User: A tryptophan on a strand of this bacterial ankyrin repeat domain-containing protein lies against the helices of a 64-residue minibinder. How does the rest of the binder sit?

Target: MNRTLVEDFVIYAHSDLDMTKKLLEREPMLINAMMDWGGGDWETALGGASHMGRKDIVGFLLEKGARIDIFCATMMGQLEAVRSFLTLQPKLIDSRGPHGFNLHFHAQLAGNEADRMVEYLQSIKRIELRPNPFAKPPSS

Starting binder: MEEYEKYLRELFTPEQMKRLREFLKRWGKIESLGEFLLLVHIFAVQEGIRFKDVEHFVEKVLGR

Here is the predicted structure of the unmutated complex.
Amino acid sequence: MNRTLVEDFVIYAHSDLDMTKKLLEREPMLINAMMDWGGGDWETALGGASHMGRKDIVGFLLEKGARIDIFCATMMGQLEAVRSFLTLQPKLIDSRGPHGFNLHFHAQLAGNEADRMVEYLQSIKRIELRPNPFAKPPSS
Amino acid sequence: MEEYEKYLRELFTPEQMKRLREFLKRWGKIESLGEFLLLVHIFAVQEGIRFKDVEHFVEKVLGR
């Protein structure tokens, strides 16, 4: 496979802060570049870091000028920002981020803010939640 | 995921493959290739797999 610098940046932003920093320093134009996963599944580095729950990588990318979206704001636990997005564009409650991950999925990754964020989104649209893939399996 | 099983075995030990199947079972239905690749990436990070090896797996699955 002949990988592009954009694909490297987006993939590394999922879990490797050090490589994300190195690639962005080499090529600052990567900050809002989008990788095509195929089938219309487009993703920025910010999108990848967001659905991986990596607040450290998200924080770095935002500082460097990544354009925040509702999925990132949700994962970061920014309730007032999410409320403002949904006030402006109520249909975003039905939106799907990269790979089809919805707002409720991102909310589950918000750490200390997850319960509050999930409760808020459920008050707007109640759905059956997918399991949090980062959670330890139940011991039974 | 049967389509990609040989690439998965290149990435994971047999014990890791058993845990991967349990991990994917907890998730449920996988609706896209991107979703599958993400779940494998999440699992690989949890197992301590080097990013270089995950990258190579993704490369083979995408045919790039």

Advisor: Binder helices 3 and 4 meet that tryptophan, the target's Trp37. Helix 3 also covers target Met52 and Phe101, helix 4 lies along the target's first helix, and helix 2 meets the target loop carrying Arg130 and Pro133. All structures and binding outcomes here are computed, with none measured.

User: What does E35L do? In helix 3, Glu35 rests against target Phe101 and forms a salt bridge with target Arg130.

Advisor: Predicted affinity falls. The variant cannot be placed reliably on the target, so its contacts are unknown, though leucine has no charge to pair with the arginine. The starting binder remains the parent sequence, the best so far and the base for the next mutation.

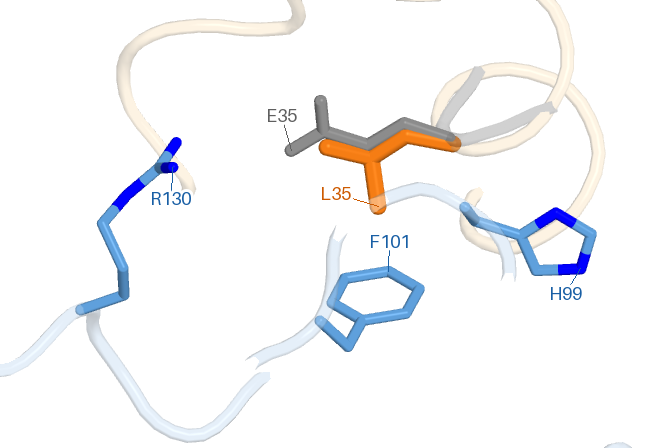
E35L laid onto the parent's pose near target Phe101 and Arg130, with the old side chain gray, the new one orange and target residues blue. These views use one predicted model apiece and draw its polar contacts as dashes; some don't hold up in repeat predictions, and the text doesn't count them.

User: And E59R, in helix 4, where Glu59 has no consistent partner on the target?

Advisor: Predicted affinity rises sharply. Arg59 forms salt bridges with target Glu7 and Asp8 and a hydrogen bond to the backbone of target Thr4. A long, positive side chain probably suits this acidic patch much better than another acid. E59R joins the parent sequence.

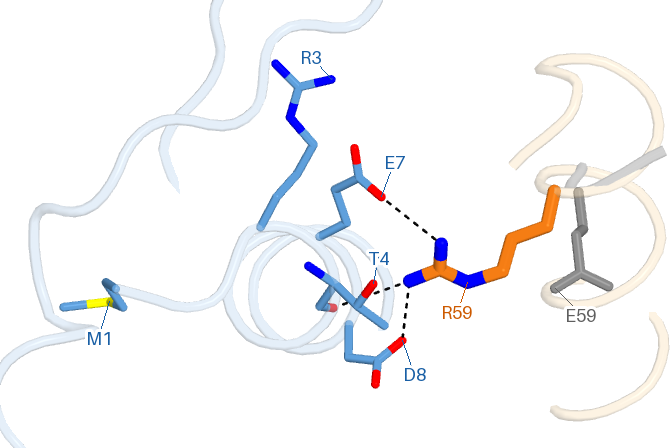
E59R beside target Thr4, Glu7 and Asp8.

User: Leu38 in helix 3 nestles among target His51, Met52, His99 and Phe101. What happens with L38K?

Advisor: There is a large decrease in predicted affinity. Lys38 keeps those neighbours, reaches target Trp37 and hydrogen-bonds to target His14, while binder Arg59 loses its backbone hydrogen bond. Burying a charge among these rings and methionine likely costs more than the added contacts repay.

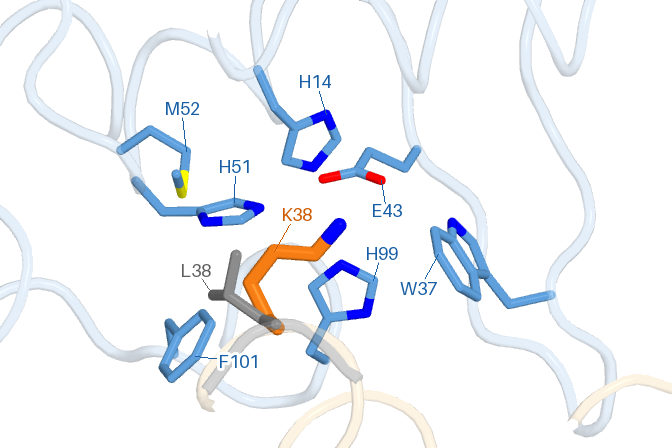
L38K among target His14, Trp37, His51, Met52, His99 and Phe101.

User: One turn along, Ile42 lies against target Met52, Pro133 and Phe134. How does I42R fare?

Advisor: Predicted affinity falls steeply. Of the three, Arg42 retains only Phe134, and binder Gln46 loses its hydrogen bond to the target's Pro133 backbone. This greasy patch seems a poor home for a charged group.

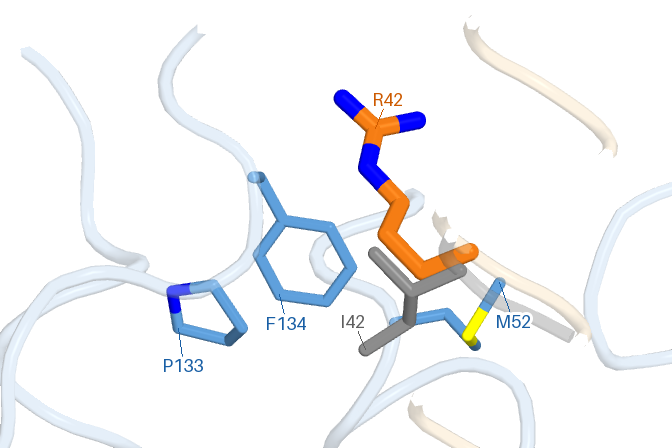
I42R with target Met52, Pro133 and Phe134.

User: What about I42W, replacing the same isoleucine on that patch?

Advisor: It decreases predicted affinity. Trp42 touches all three target residues, but the hydrogen bond from binder Gln46 again disappears. Being hydrophobic is apparently not enough, and the bulky ring may disturb the fit against the target loop.

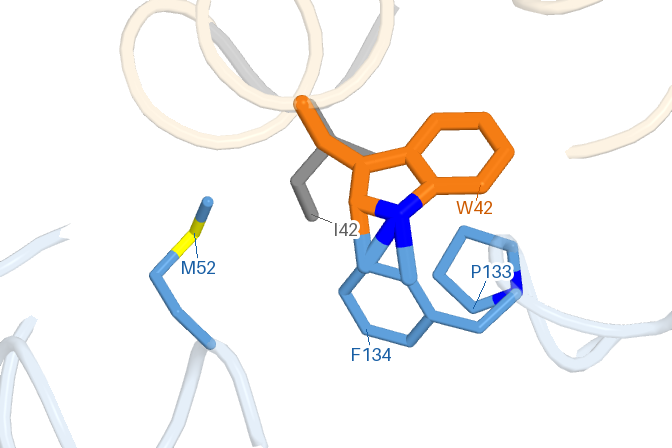
I42W against target Met52, Pro133 and Phe134.

User: Glu31, in a binder loop, makes a salt bridge with target Arg96. What follows from E31Y?

Advisor: Predicted affinity is essentially unchanged. Tyr31 gives up the bridge and only grazes target Arg130, which suggests that this ion pair contributes little. The parent sequence keeps Glu31.

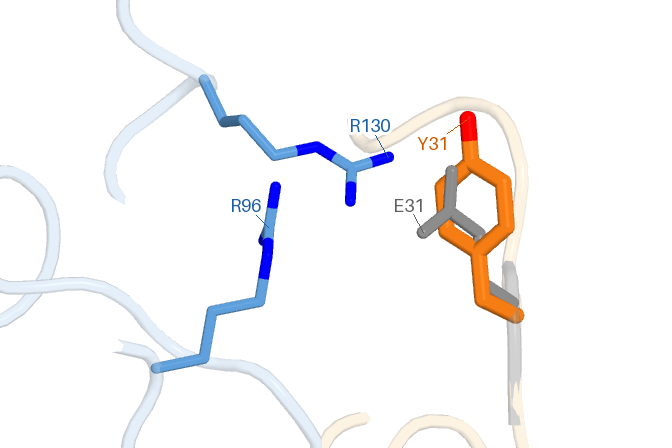
E31Y near target Arg96 and Arg130.

User: Back at Glu35, with its contacts to target Phe101 and Arg130, what does E35K do?

Advisor: Predicted affinity decreases greatly. Lys35 still meets the phenylalanine, but the salt bridge is gone, and binder Phe23 and Lys29 lose their contacts with target Pro133 and Arg130, respectively. Repulsion between lysine and arginine plausibly unsettles that whole stretch.

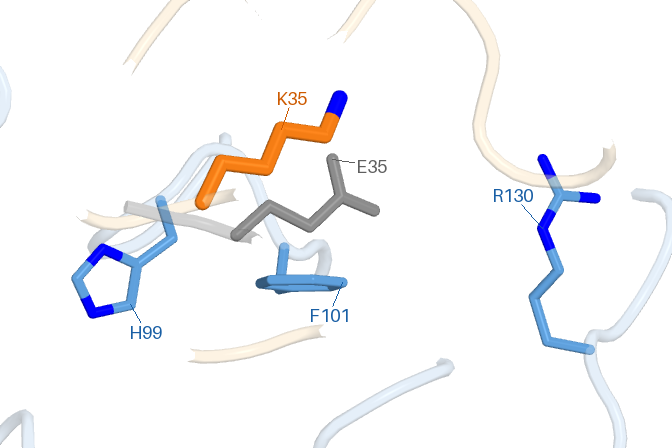
E35K beside target His99, Phe101 and Arg130.

User: And E35H, in place of that same bridging glutamate?

Advisor: Predicted affinity falls here too. His35 stays against target Phe101, and binder Glu31 picks up a bridge to target Arg130, apparently without making up the loss. Together, the three replacements suggest that position 35 needs its negative charge and tolerates a positive one least.

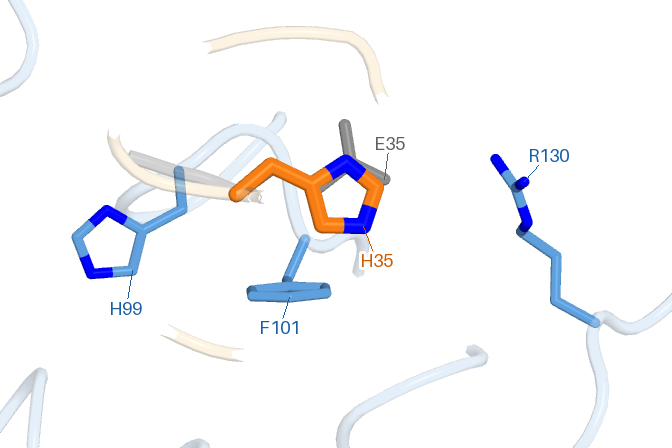
E35H with target His99, Phe101 and Arg130.

User: Arg59 engages target Thr4, Glu7 and Asp8. How does R59N compare?

Advisor: It brings a large fall in predicted affinity. Asn59 merely brushes target Ile11, and binder Arg64 loses its hydrogen bond to the target's Asp36 backbone. Since a neutral residue does not substitute, arginine probably offers real attraction beyond removing the original acid.

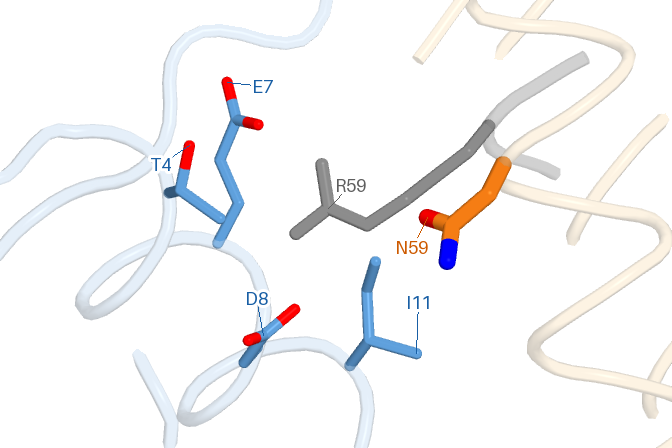
R59N near target Thr4, Glu7, Asp8 and Ile11.

User: What of I49Y? Ile49 sits in a binder loop without any lasting contact with the target.

Advisor: Predicted affinity decreases. Tyr49 makes no lasting contact either, so the interface contacts do not explain the result.

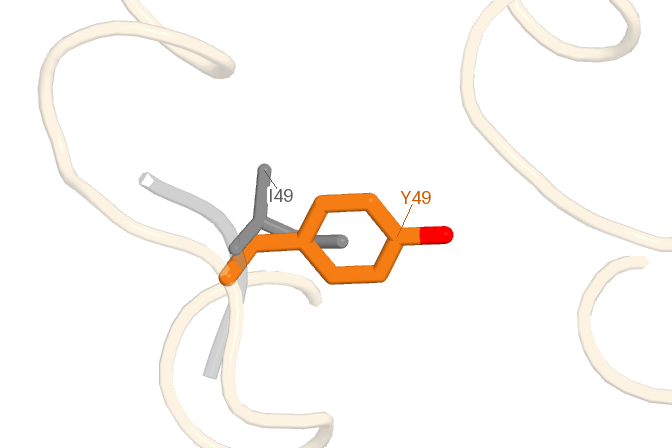
I49Y, with no target residue close enough to be drawn.

User: Phe51 in helix 4 leans on target Ile11 and Tyr12. What does F51Y change?

Advisor: Predicted affinity increases. Tyr51 lies against target Tyr12, Ser15 and Asp16 and hydrogen-bonds to the serine's backbone, while binder Val58 gains contact with target Ile11. The hydroxyl may suit this fairly polar spot better than a bare ring. The parent sequence now carries F51Y/E59R.

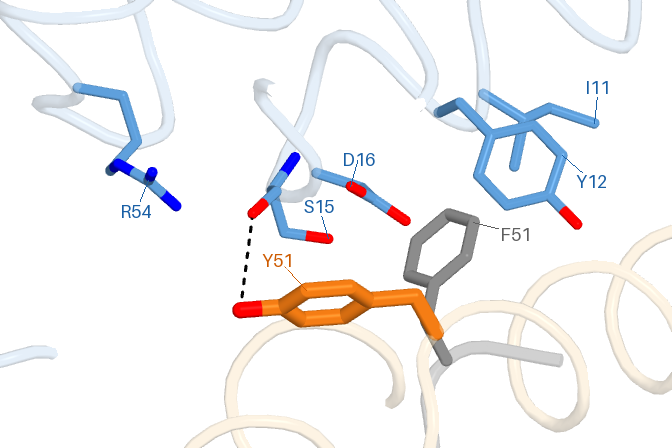
F51Y beside target Ile11, Tyr12, Ser15 and Asp16.

User: On the same helix, Glu55 touches target Ile11 and Tyr12, close to the like charge of target Asp8. What about E55R?

Advisor: Predicted affinity rises. Arg55 keeps both contacts and forms a salt bridge with the aspartate, presumably turning repulsion into attraction. The parent sequence becomes F51Y/E55R/E59R.

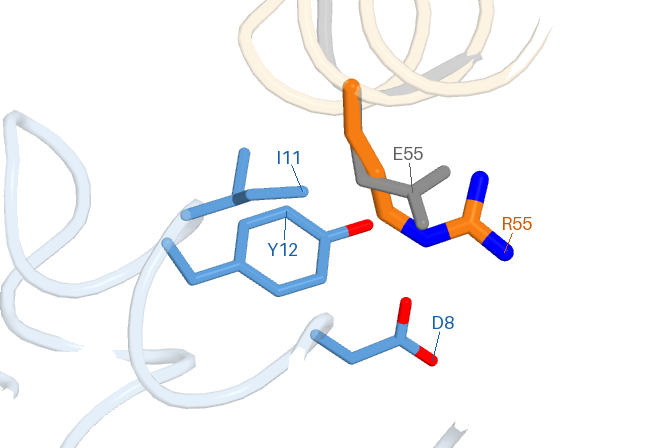
E55R with target Asp8, Ile11 and Tyr12.

User: Gly28, in the loop after helix 2, only skims target Arg130. How does G28A do?

Advisor: Predicted affinity falls a long way, and the variant has no dependable placement from which to read contacts. Glycine allows backbone angles that alanine disfavors, so it may help binder Trp27 and Lys29 make their backbone hydrogen bonds to that arginine, but this is conjecture.

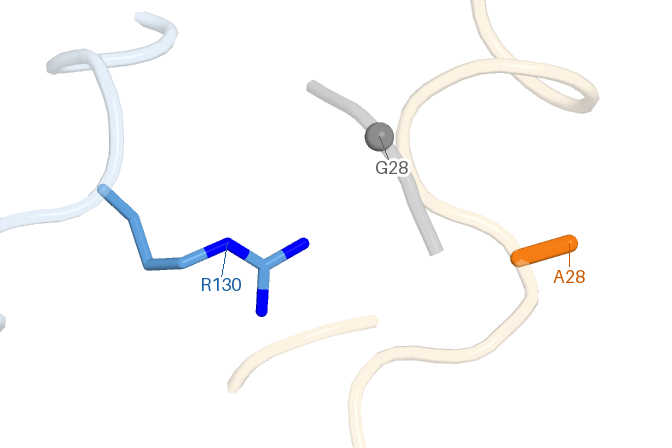
G28A laid onto the parent's pose near target Arg130.

User: Leu39 in helix 3 has only a glancing contact with target Pro133. What happens with L39V?

Advisor: Predicted affinity decreases sharply. Val39 has no stable target contact, binder Phe23 leaves target Pro133, and binder Trp27 loses its backbone hydrogen bond to target Arg130. Leucine may hold helix 2 in position in a way that the shorter, beta-branched valine cannot.

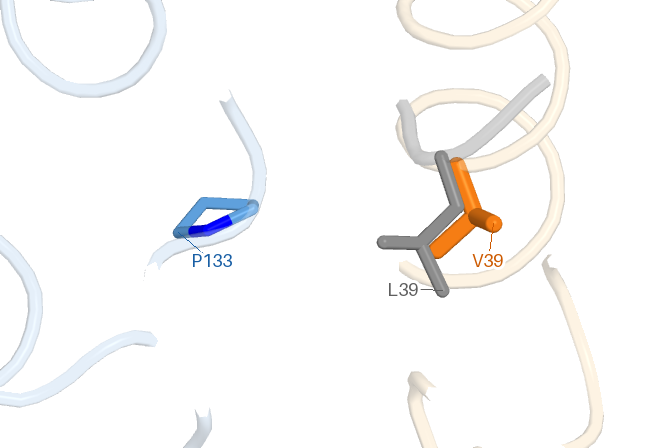
L39V near target Pro133.

User: And V58E? In helix 4, Val58 sits against target Ile11 and Trp37.

Advisor: The fall in predicted affinity is large. Glu58 loses the tryptophan and hardly reaches the isoleucine, while binder His41 and Tyr51 lose their hydrogen bonds to target Ser15. A carboxylate is probably ill suited to this nonpolar surface.

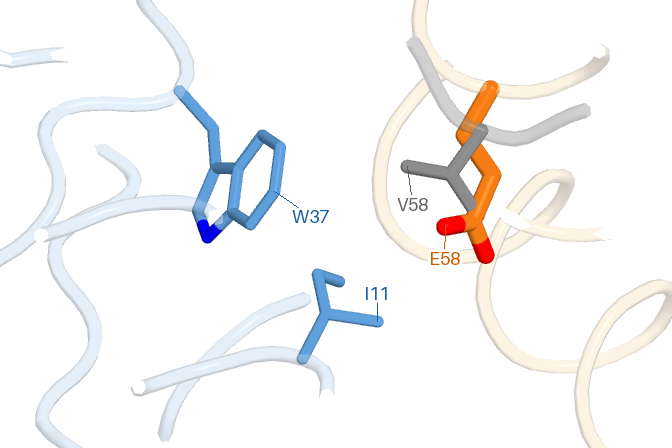
V58E beside target Ile11 and Trp37.

User: Tyr51 contacts target Tyr12, Ser15 and Asp16, with a hydrogen bond to the serine's backbone. What does Y51A do?

Advisor: Predicted affinity increases, and Y51A enters the parent sequence. Ala51 still touches target Tyr12 and Asp16, without the hydrogen bond. The contacts do not explain the gain, but they suggest that neither ring nor hydroxyl is essential, at least with binder Arg55 present.

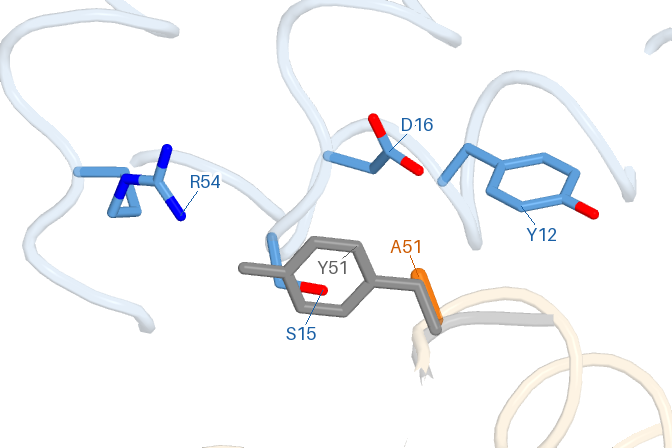
Y51A with target Tyr12, Ser15 and Asp16.

User: Which design ranks highest overall?

Advisor: The one carrying F51A/E55R/E59R relative to the start. Its predicted affinity is far higher than the starting binder's, and its interface is modelled with confidence.

Final binder: MEEYEKYLRELFTPEQMKRLREFLKRWGKIESLGEFLLLVHIFAVQEGIRAKDVRHFVRKVLGR

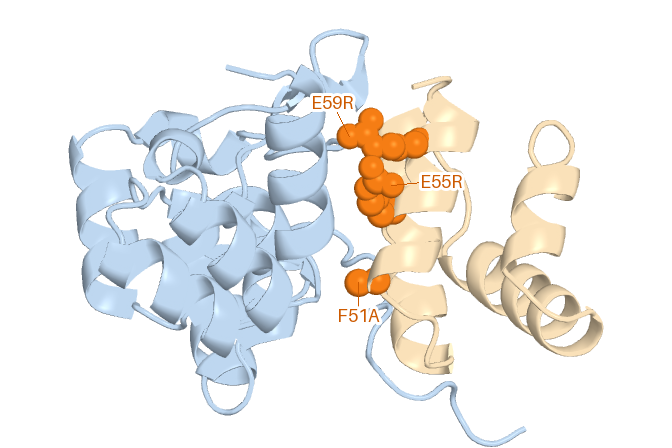
The whole final complex, with the target pale blue, the binder pale orange and the F51A/E55R/E59R side chains as orange spheres.

User: So what does this target want from a binder?

Advisor: The predictions favor a nonpolar centre with complementary charges on either side. On one side, binder arginines at 55 and 59 face the acidic patch of target Glu7 and Asp8. On the other, binder Glu35 pairs with target Arg130. Between them, binder Leu38, Ile42 and Val58 cover target Ile11, Trp37, Met52, Phe101 and Phe134 with moderately sized aliphatic side chains. At binder position 51, small alanine is preferred to tyrosine, and tyrosine to phenylalanine.

The predictions disfavor charges at binder positions 38, 42 and 58, a bulky ring at 42, acids at 55 and 59, and loss of the acid at 35. They also favor keeping binder Gly28, Leu39 and Ile49, so a residue with little direct contact with the target is not necessarily free to change.